Nanobody variants against a Kocuria glycosyltransferase

The target, 4,4'-diaponeurosporenoate glycosyltransferase from Kocuria: MIAAIIPAHDEAARVGHAVTSLHRQTRPPERILVMSDESTDATVDVALRAGAEVLLTVDNLHHRAGALNQALSTVRMEAGDLVLLLDPDTELPAGFLARALTALQDRNVGAVSARASAGGGAAALVRWCALEDVHRSFGRYCDEGPVTGHARLALDLEAVGWRLAAPLEAEQDVPMSDPVGALHRTLAQPVAA

The starting binder, a 126-residue nanobody: QVQLQESGGGLVQAGGSLRLSCAASGRGISRYFLGWYRQAPGKEREFVATISYGGLTIYADSVKGRFTISRDNAKNTVYLQMNSLKPEDTAVYYCAAFRYVVGGDGTVGPDYVDYWGQGTQVTVSS

Structure prediction before any mutation:
Amino acid sequence: MIAAIIPAHDEAARVGHAVTSLHRQTRPPERILVMSDESTDATVDVALRAGAEVLLTVDNLHHRAGALNQALSTVRMEAGDLVLLLDPDTELPAGFLARALTALQDRNVGAVSARASAGGGAAALVRWCALEDVHRSFGRYCDEGPVTGHARLALDLEAVGWRLAAPLEAEQDVPMSDPVGALHRTLAQPVAA
Amino acid sequence: QVQLQESGGGLVQAGGSLRLSCAASGRGISRYFLGWYRQAPGKEREFVATISYGGLTIYADSVKGRFTISRDNAKNTVYLQMNSLKPEDTAVYYCAAFRYVVGGDGTVGPDYVDYWGQGTQVTVSS
Repeated sequence: MIAAIIPAHDEAARVGHAVTSLHRQTRPPERILVMSDESTDATVDVALRAGAEVLLTVDNLHHRAGALNQALSTVRMEAGDLVLLLDPDTELPAGFLARALTALQDRNVGAVSARASAGGGAAALVRWCALEDVHRSFGRYCDEGPVTGHARLALDLEAVGWRLAAPLEAEQDVPMSDPVGALHRTLAQPVAA
Repeated sequence: QVQLQESGGGLVQAGGSLRLSCAASGRGISRYFLGWYRQAPGKEREFVATISYGGLTIYADSVKGRFTISRDNAKNTVYLQMNSLKPEDTAVYYCAAFRYVVGGDGTVGPDYVDYWGQGTQVTVSS
């Protein structure tokens, strides 16, 4: 089972697109949870209309990491399950989860992420048992410190003995951090090999 | 701490209508979905309807088209208009505050409710 978790605060303009991109995966997640952290705009309504589950934070003092920690402490997962951590402003290409699952066929690999790009959000597919190992060692799933949470998760996973796959390449069906470059890739993309 | 107070229950004939009200108070009430559950004798509490702060509504299949939920955010009050009532709608109706909702079908078990009202009896005679 794959559960997608999207932490959101005032993301009404983008969260619907993120959720819709998950429904359009060639291998969709079984659950999509938007974790709303004190949103004052239409974030909750947009997420529900897009077909996500919604959970509201309680007394969160730690922004994105705190919202993720509350969501990860609430979900009921089994050791073989996977968690997709997706930022609310990121639309995933339709093949992302299928490619990510291939990267996770190596049982020593705990996570695979999308290749970072300027202005883009983050996405990572992580083994639940790897997140539990992090929690067991550090007392929390995500570090709530002020320094970058994305790089910290990778360090935490390696510290508890998991490997990380090479980041996956971005694909053309996300209109994202490089919309001009995305258009060029769409127009120049070779006919199927 | 959230406090919820229901009103508007009573006895009505089948095919009739009732309107329930729930006044909500307490710090952070805007951080909750407000809604209605009901409990028939010998049964577990079941979800009826919820409305978000922004006005999005979700109903249980058994009440769709007959019940309408609405919310007055200025008064922190939620209303349940119940039309075309049937004897199987007989139950104690509870106002509830909760933080978790599933899109589409709104199926949220009572274990996910953070605060309950005292309940108001609705009895539909045939």

The site comprises a target strand (Glu53 to Leu56), a helix bearing Val44, Asp45, Leu48 and Arg49, and neighboring loops. The binder's CDR3 pairs with the strand backbone to backbone, its CDR2 meets the helix, and its CDR1 touches both. Numbering is sequential along each chain, not by an antibody scheme. All structures and binding outcomes here are computed predictions, not measurements. Each variant is built on the best design so far, called the current lead.

1. Per the model, R99K probably lowers affinity for the target. Like the binder's Arg99 in CDR3, lysine makes a backbone hydrogen bond with target Leu56 and rests against Leu56 and Val58. It even adds a hydrogen bond to the backbone of target Thr57, so the contacts do not explain the loss. Arg99 stays.

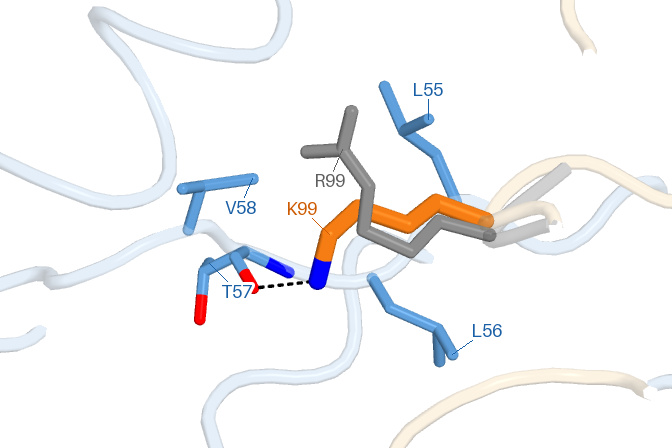
R99K, with the old side chain gray, the new one orange, and target Leu55, Leu56, Thr57 and Val58 blue. Here and below, any dashes link polar atoms that lie close in one sampled model; the text follows the consensus of the predictions, so the two can differ.

2. F33M+Y100F makes predicted binding much weaker. In the current lead, Phe33 of CDR1 covers a hydrophobic patch of target Val44, Leu48, Val54 and Leu56, while the binder's Tyr100 hydrogen-bonds to target Glu53. The variant cannot be placed reliably and is dropped. Losing the ring at 33, the hydroxyl at 100, or both could be responsible.

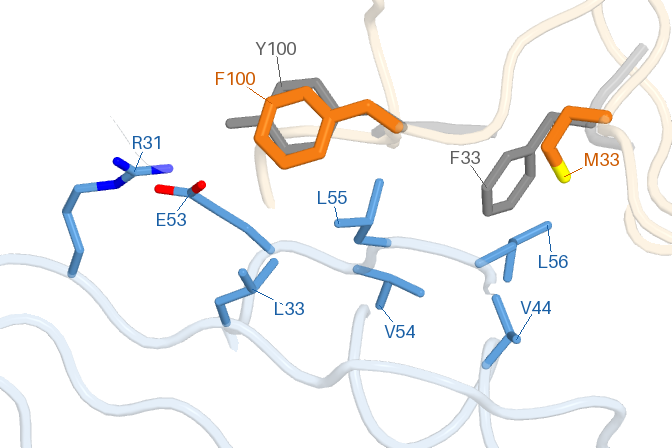
F33M+Y100F with target residues including Val44 and Glu53 to Leu56.

3. It would seem that R99F+V102L+G103W leaves predicted affinity far lower. Phe99 keeps its backbone bond but stops packing against target Leu56, and Leu102 still meets target Glu53. Trp103 trades glycine's backbone bond with target Ala52 for contact with Leu48, while the binder's Tyr100 loses target Leu55. The added bulk may disturb the strand pairing, and none of these mutations is kept.

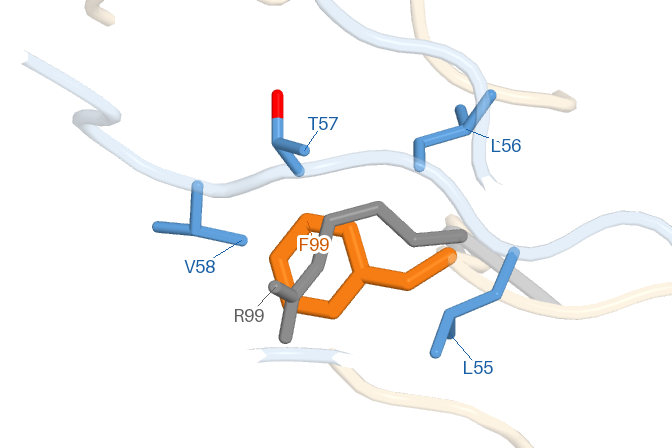
R99F beside target Leu55 to Val58.

4. Against the current lead, the F33I+L56N variant loses heavily on modeled affinity. The binder's Leu56, in CDR2, normally lies against target Asp45, Leu48 and Arg49. Asparagine is more polar, and isoleucine at 33 lacks a flat ring, so either could weaken nonpolar packing. No dependable complex emerges to check this.

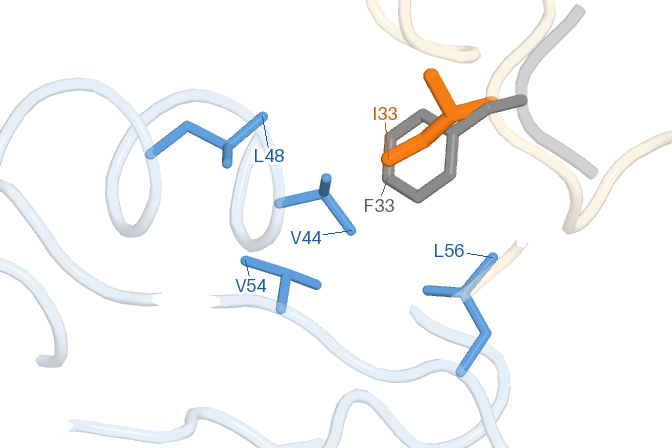
F33I among target Val44, Leu48, Val54 and Leu56.

5. Relative to the current lead, F33W+V102Y is predicted to bind far worse. Both mutations enlarge a binder side chain, one facing the hydrophobic patch and the other touching target Glu53. Crowding is plausible, but the new contacts are uncertain and neither mutation can be blamed alone.

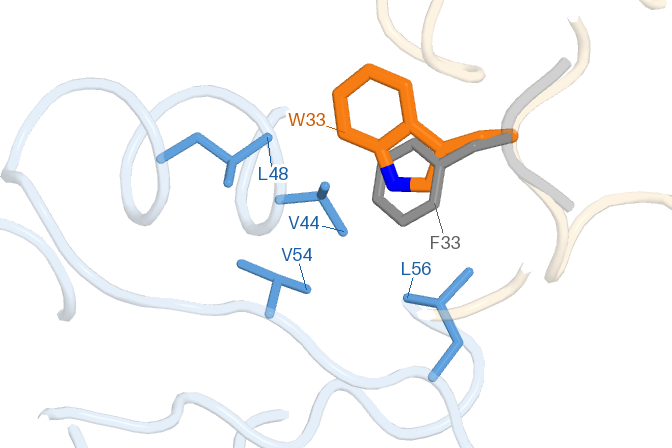
F33W with target Val44, Leu48, Val54 and Leu56.

6. Per the model, L56F+R99Y+Y100V probably lowers affinity sharply. These mutations alter the binder's contacts with helix and strand together, and no trustworthy binding arrangement results. Valine cannot make Tyr100's side-chain hydrogen bond to target Glu53, which may be part of the cost.

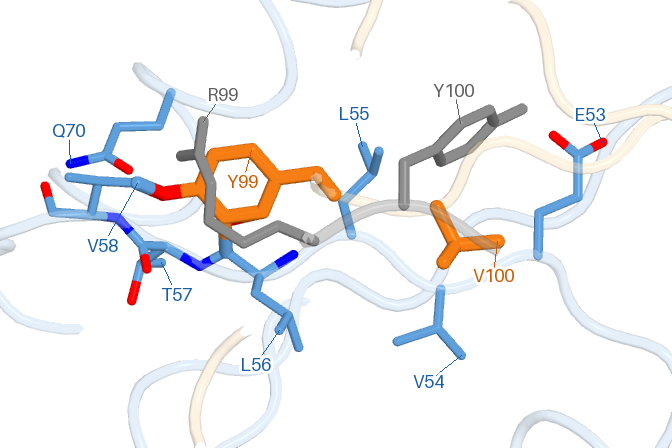
R99Y+Y100V with target Glu53 to Val58 and Gln70.

7. R31E+Y32R+F33R makes computed binding much weaker. In the current lead, Arg31 forms a salt bridge with target Glu38, and Tyr32 only grazes target Leu56. The variant has no reliable placement, but Glu31 would be expected to repel that target glutamate, and Arg33 would bring a charge into the hydrophobic patch.

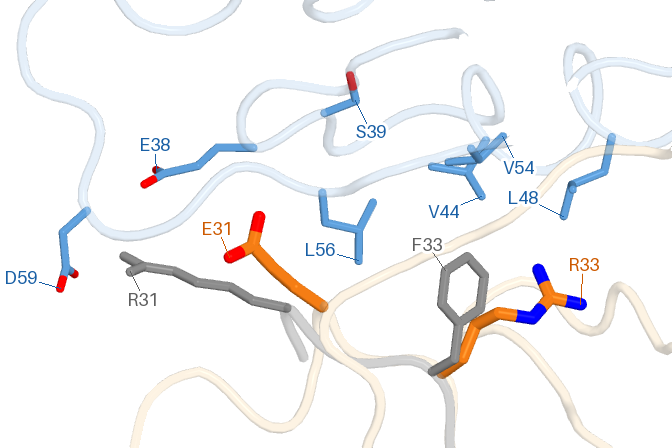
R31E+F33R laid onto the earlier design's pose, near target Glu38, Val44, Leu48, Val54 and Leu56.

8. It would seem that R99W+G103Y leaves modeled affinity lower. Trp99 retains the backbone bond but shifts its packing from target Leu56 and Val58 to Leu55 and Thr74. Tyr103 gives up the bond to target Ala52 and touches Leu48, which the binder's Val101 no longer reaches. The large rings appear to rearrange contacts more than add to them.

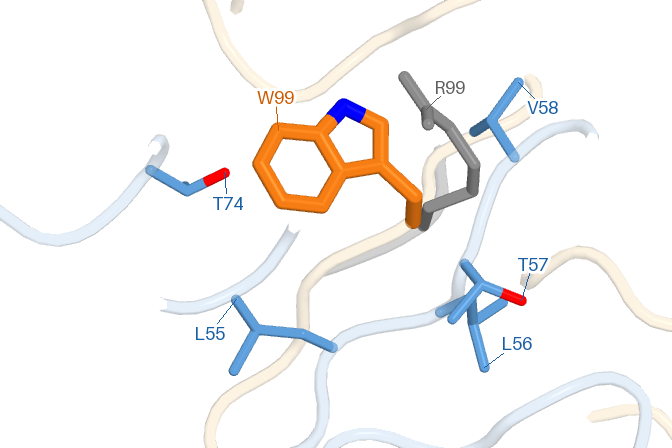
R99W with target Leu55 to Val58 and Thr74.

9. Against the current lead, the F33Y variant loses badly on predicted affinity. One added hydroxyl is enough to leave the model without a convincing complex. The likely reason is that the four nonpolar target side chains around the binder's Phe33 offer that group little room and no hydrogen-bond partner. The starting design remains the current lead.

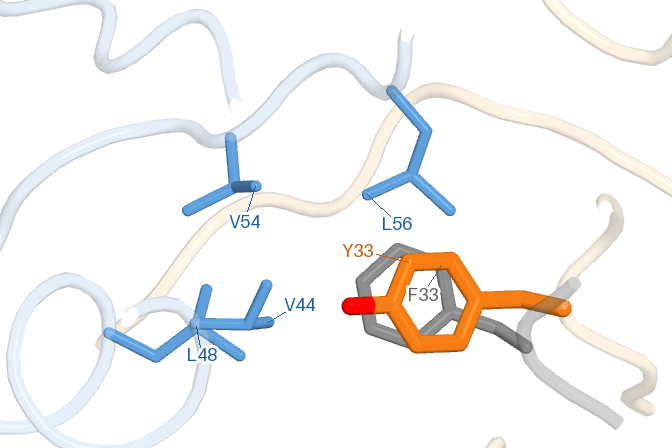
F33Y among target Val44, Leu48, Val54 and Leu56.

10. Relative to the current lead, Y100M+G103H probably binds worse in the model. Met100 still touches target Leu55 but loses both packing and hydrogen bonding with Glu53. His103 meets target Gly51 instead of bonding to Ala52. Either missing hydrogen bond could matter, and both mutations are set aside.

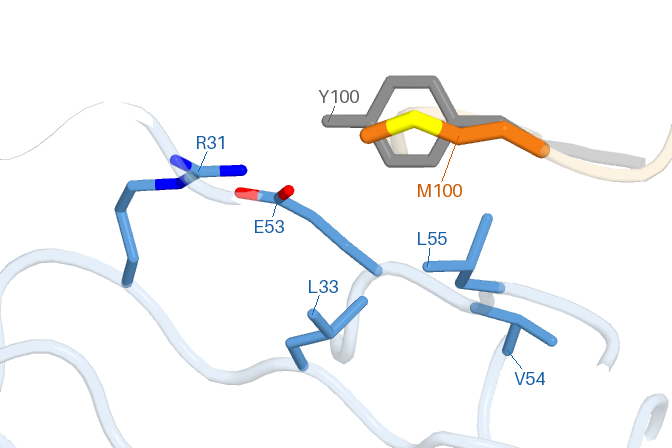
Y100M with target Arg31, Leu33 and Glu53 to Leu55.

11. Per the model, L56Y+R99V probably boosts affinity for the target. Tyr56 meets target Asp45, Leu48 and Arg49 as leucine does, and a ring with a polar tip may better suit this partly charged helix face. Val99 keeps the backbone bond and packing with target Leu56 while exchanging Val58 for Leu55. The two mutations share the credit, and this variant becomes the current lead.

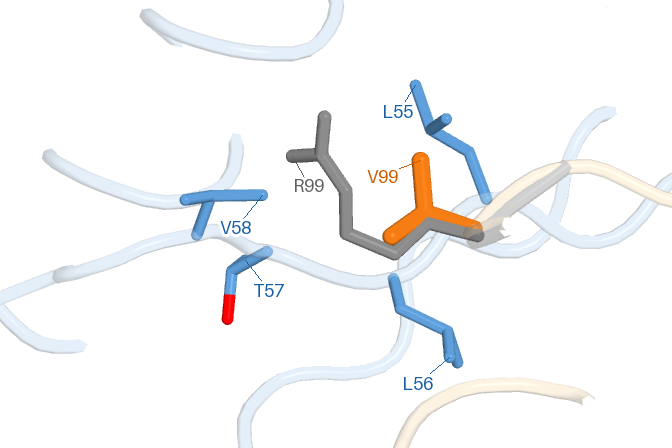
R99V beside target Leu55 to Val58.

12. V101G makes predicted binding stronger. Gly101 in CDR3 preserves the backbone bond with target Val54 but gives up valine's contact with Leu48, and the binder's Val99 loses target Leu55. Lost contacts do not explain a gain, although glycine's flexibility might let the loop follow the strand with less strain. The mutation is carried forward.

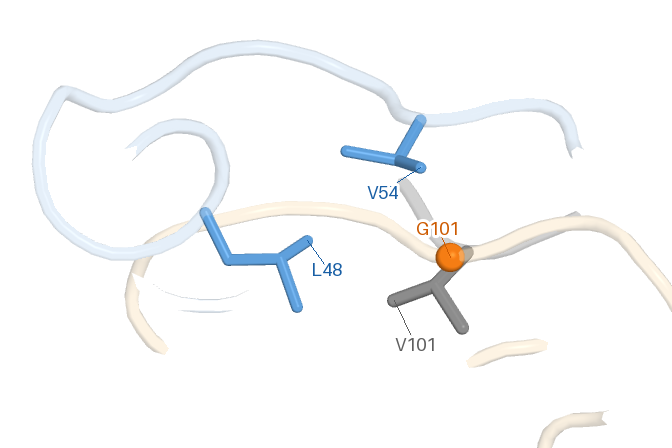
V101G near target Leu48 and Val54.

13. It would seem that V99R leaves computed affinity about where it was. The restored arginine adds packing with target Leu55 and Val58 and a further hydrogen bond to the Leu56 backbone. Elsewhere, binder Arg31 gains contact with target Thr40, while binder Arg27 loses its salt bridge to target Asp59. These changes may offset one another, and the current lead keeps Val99.

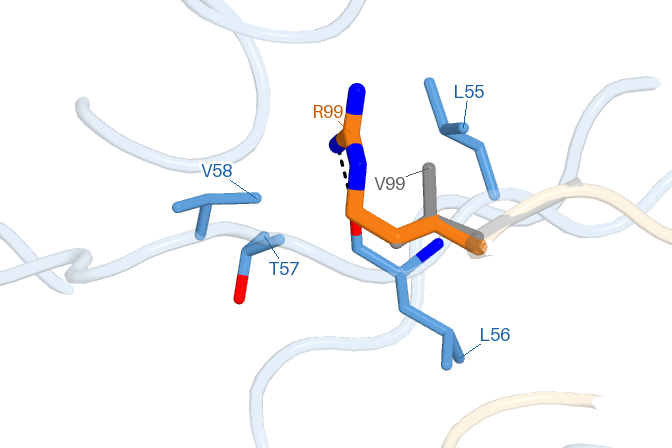
V99R beside target Leu55 to Val58.

14. Against the current lead, the Y32F+F98L+V99R variant wins on predicted affinity. Binder positions 32 (CDR1) and 98 (CDR3) only brush target Leu56, before and after. Arg99 reaches target Val58, and Gly103 loses its bond with target Ala52. Since V99R alone ties, the gain seems to need one or both of the other mutations, though the contacts do not show why. All three are kept.

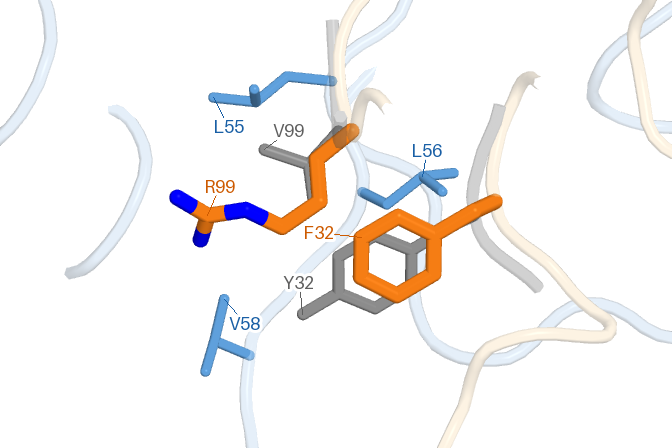
Y32F+V99R with target Leu55, Leu56 and Val58.

15. Relative to the current lead, G54R+G55R is expected to bind worse. Both CDR2 glycines skim target Asp45. Arg54 instead packs against target Asp41, Arg55 stays marginal, and binder Gly103 regains its bond with target Ala52. These contacts do not account for the loss, but the loop may need glycine's backbone freedom. The glycines stay.

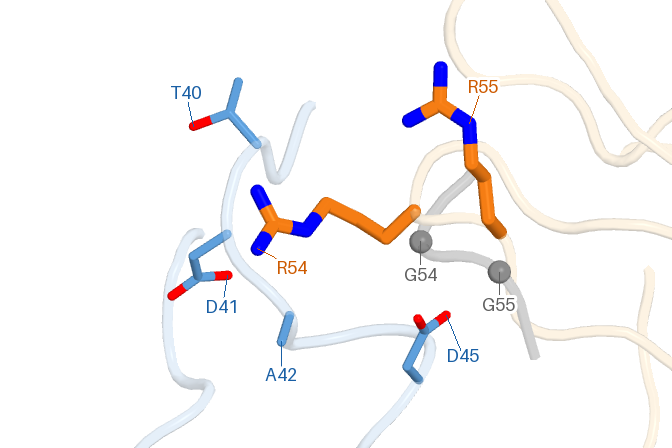
G54R+G55R near target Thr40, Asp41, Ala42 and Asp45.

16. Per the model, Y100L probably lowers affinity for the target. Leu100 keeps contact with target Leu55 but neither packs against Glu53 nor hydrogen-bonds to it. Binder Arg27 also loses its salt bridge to target Asp59, although Gly103 recovers its bond with target Ala52. Tyrosine appears useful because it serves both a nonpolar and a charged neighbor, and it is retained.

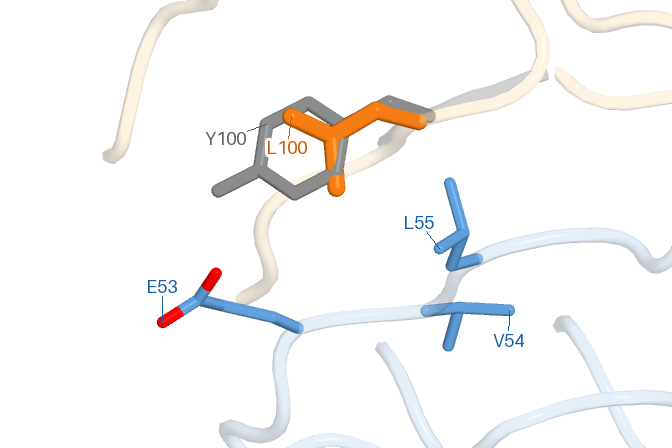
Y100L beside target Glu53, Val54 and Leu55.

The best design overall is variant 14, which differs from the start by Y32F+L56Y+F98L+V101G. It is predicted to bind far better than the start, with a confidently modeled interface.

Its sequence: QVQLQESGGGLVQAGGSLRLSCAASGRGISRFFLGWYRQAPGKEREFVATISYGGYTIYADSVKGRFTISRDNAKNTVYLQMNSLKPEDTAVYYCAALRYGVGGDGTVGPDYVDYWGQGTQVTVSS

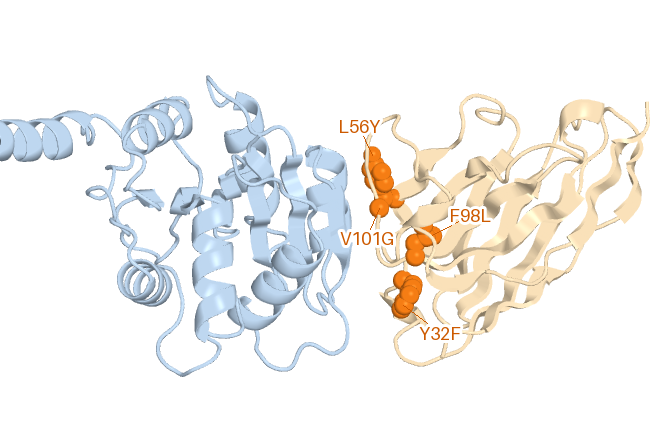
The final complex, with the target pale blue, the binder pale orange, and side chains that differ from the start as orange spheres.

Against this target, the predictions favor phenylalanine at binder position 33 on the hydrophobic patch, and tyrosine at 100 against target Glu53 and Leu55. CDR3 holds the strand through backbone bonds from positions 99 and 101, with arginine or valine acceptable at 99 and glycine preferred to valine at 101. At the helix, the best design uses Tyr56 for packing and Ser52 to hydrogen-bond with target Asp45. Around the edge, its Arg27 pairs with target Asp59, its Arg31 bonds to the backbone of target Ser39, and its Phe32 and Leu98 are favored only as tested, together with Arg99.

The predictions argue most directly against tyrosine at 33, lysine at 99 and leucine at 100. Other replacements at 33, aromatic rings at 99, and large residues in place of the binder's glycines at 54, 55 and 103 also look best avoided, though that evidence comes only from combined mutations.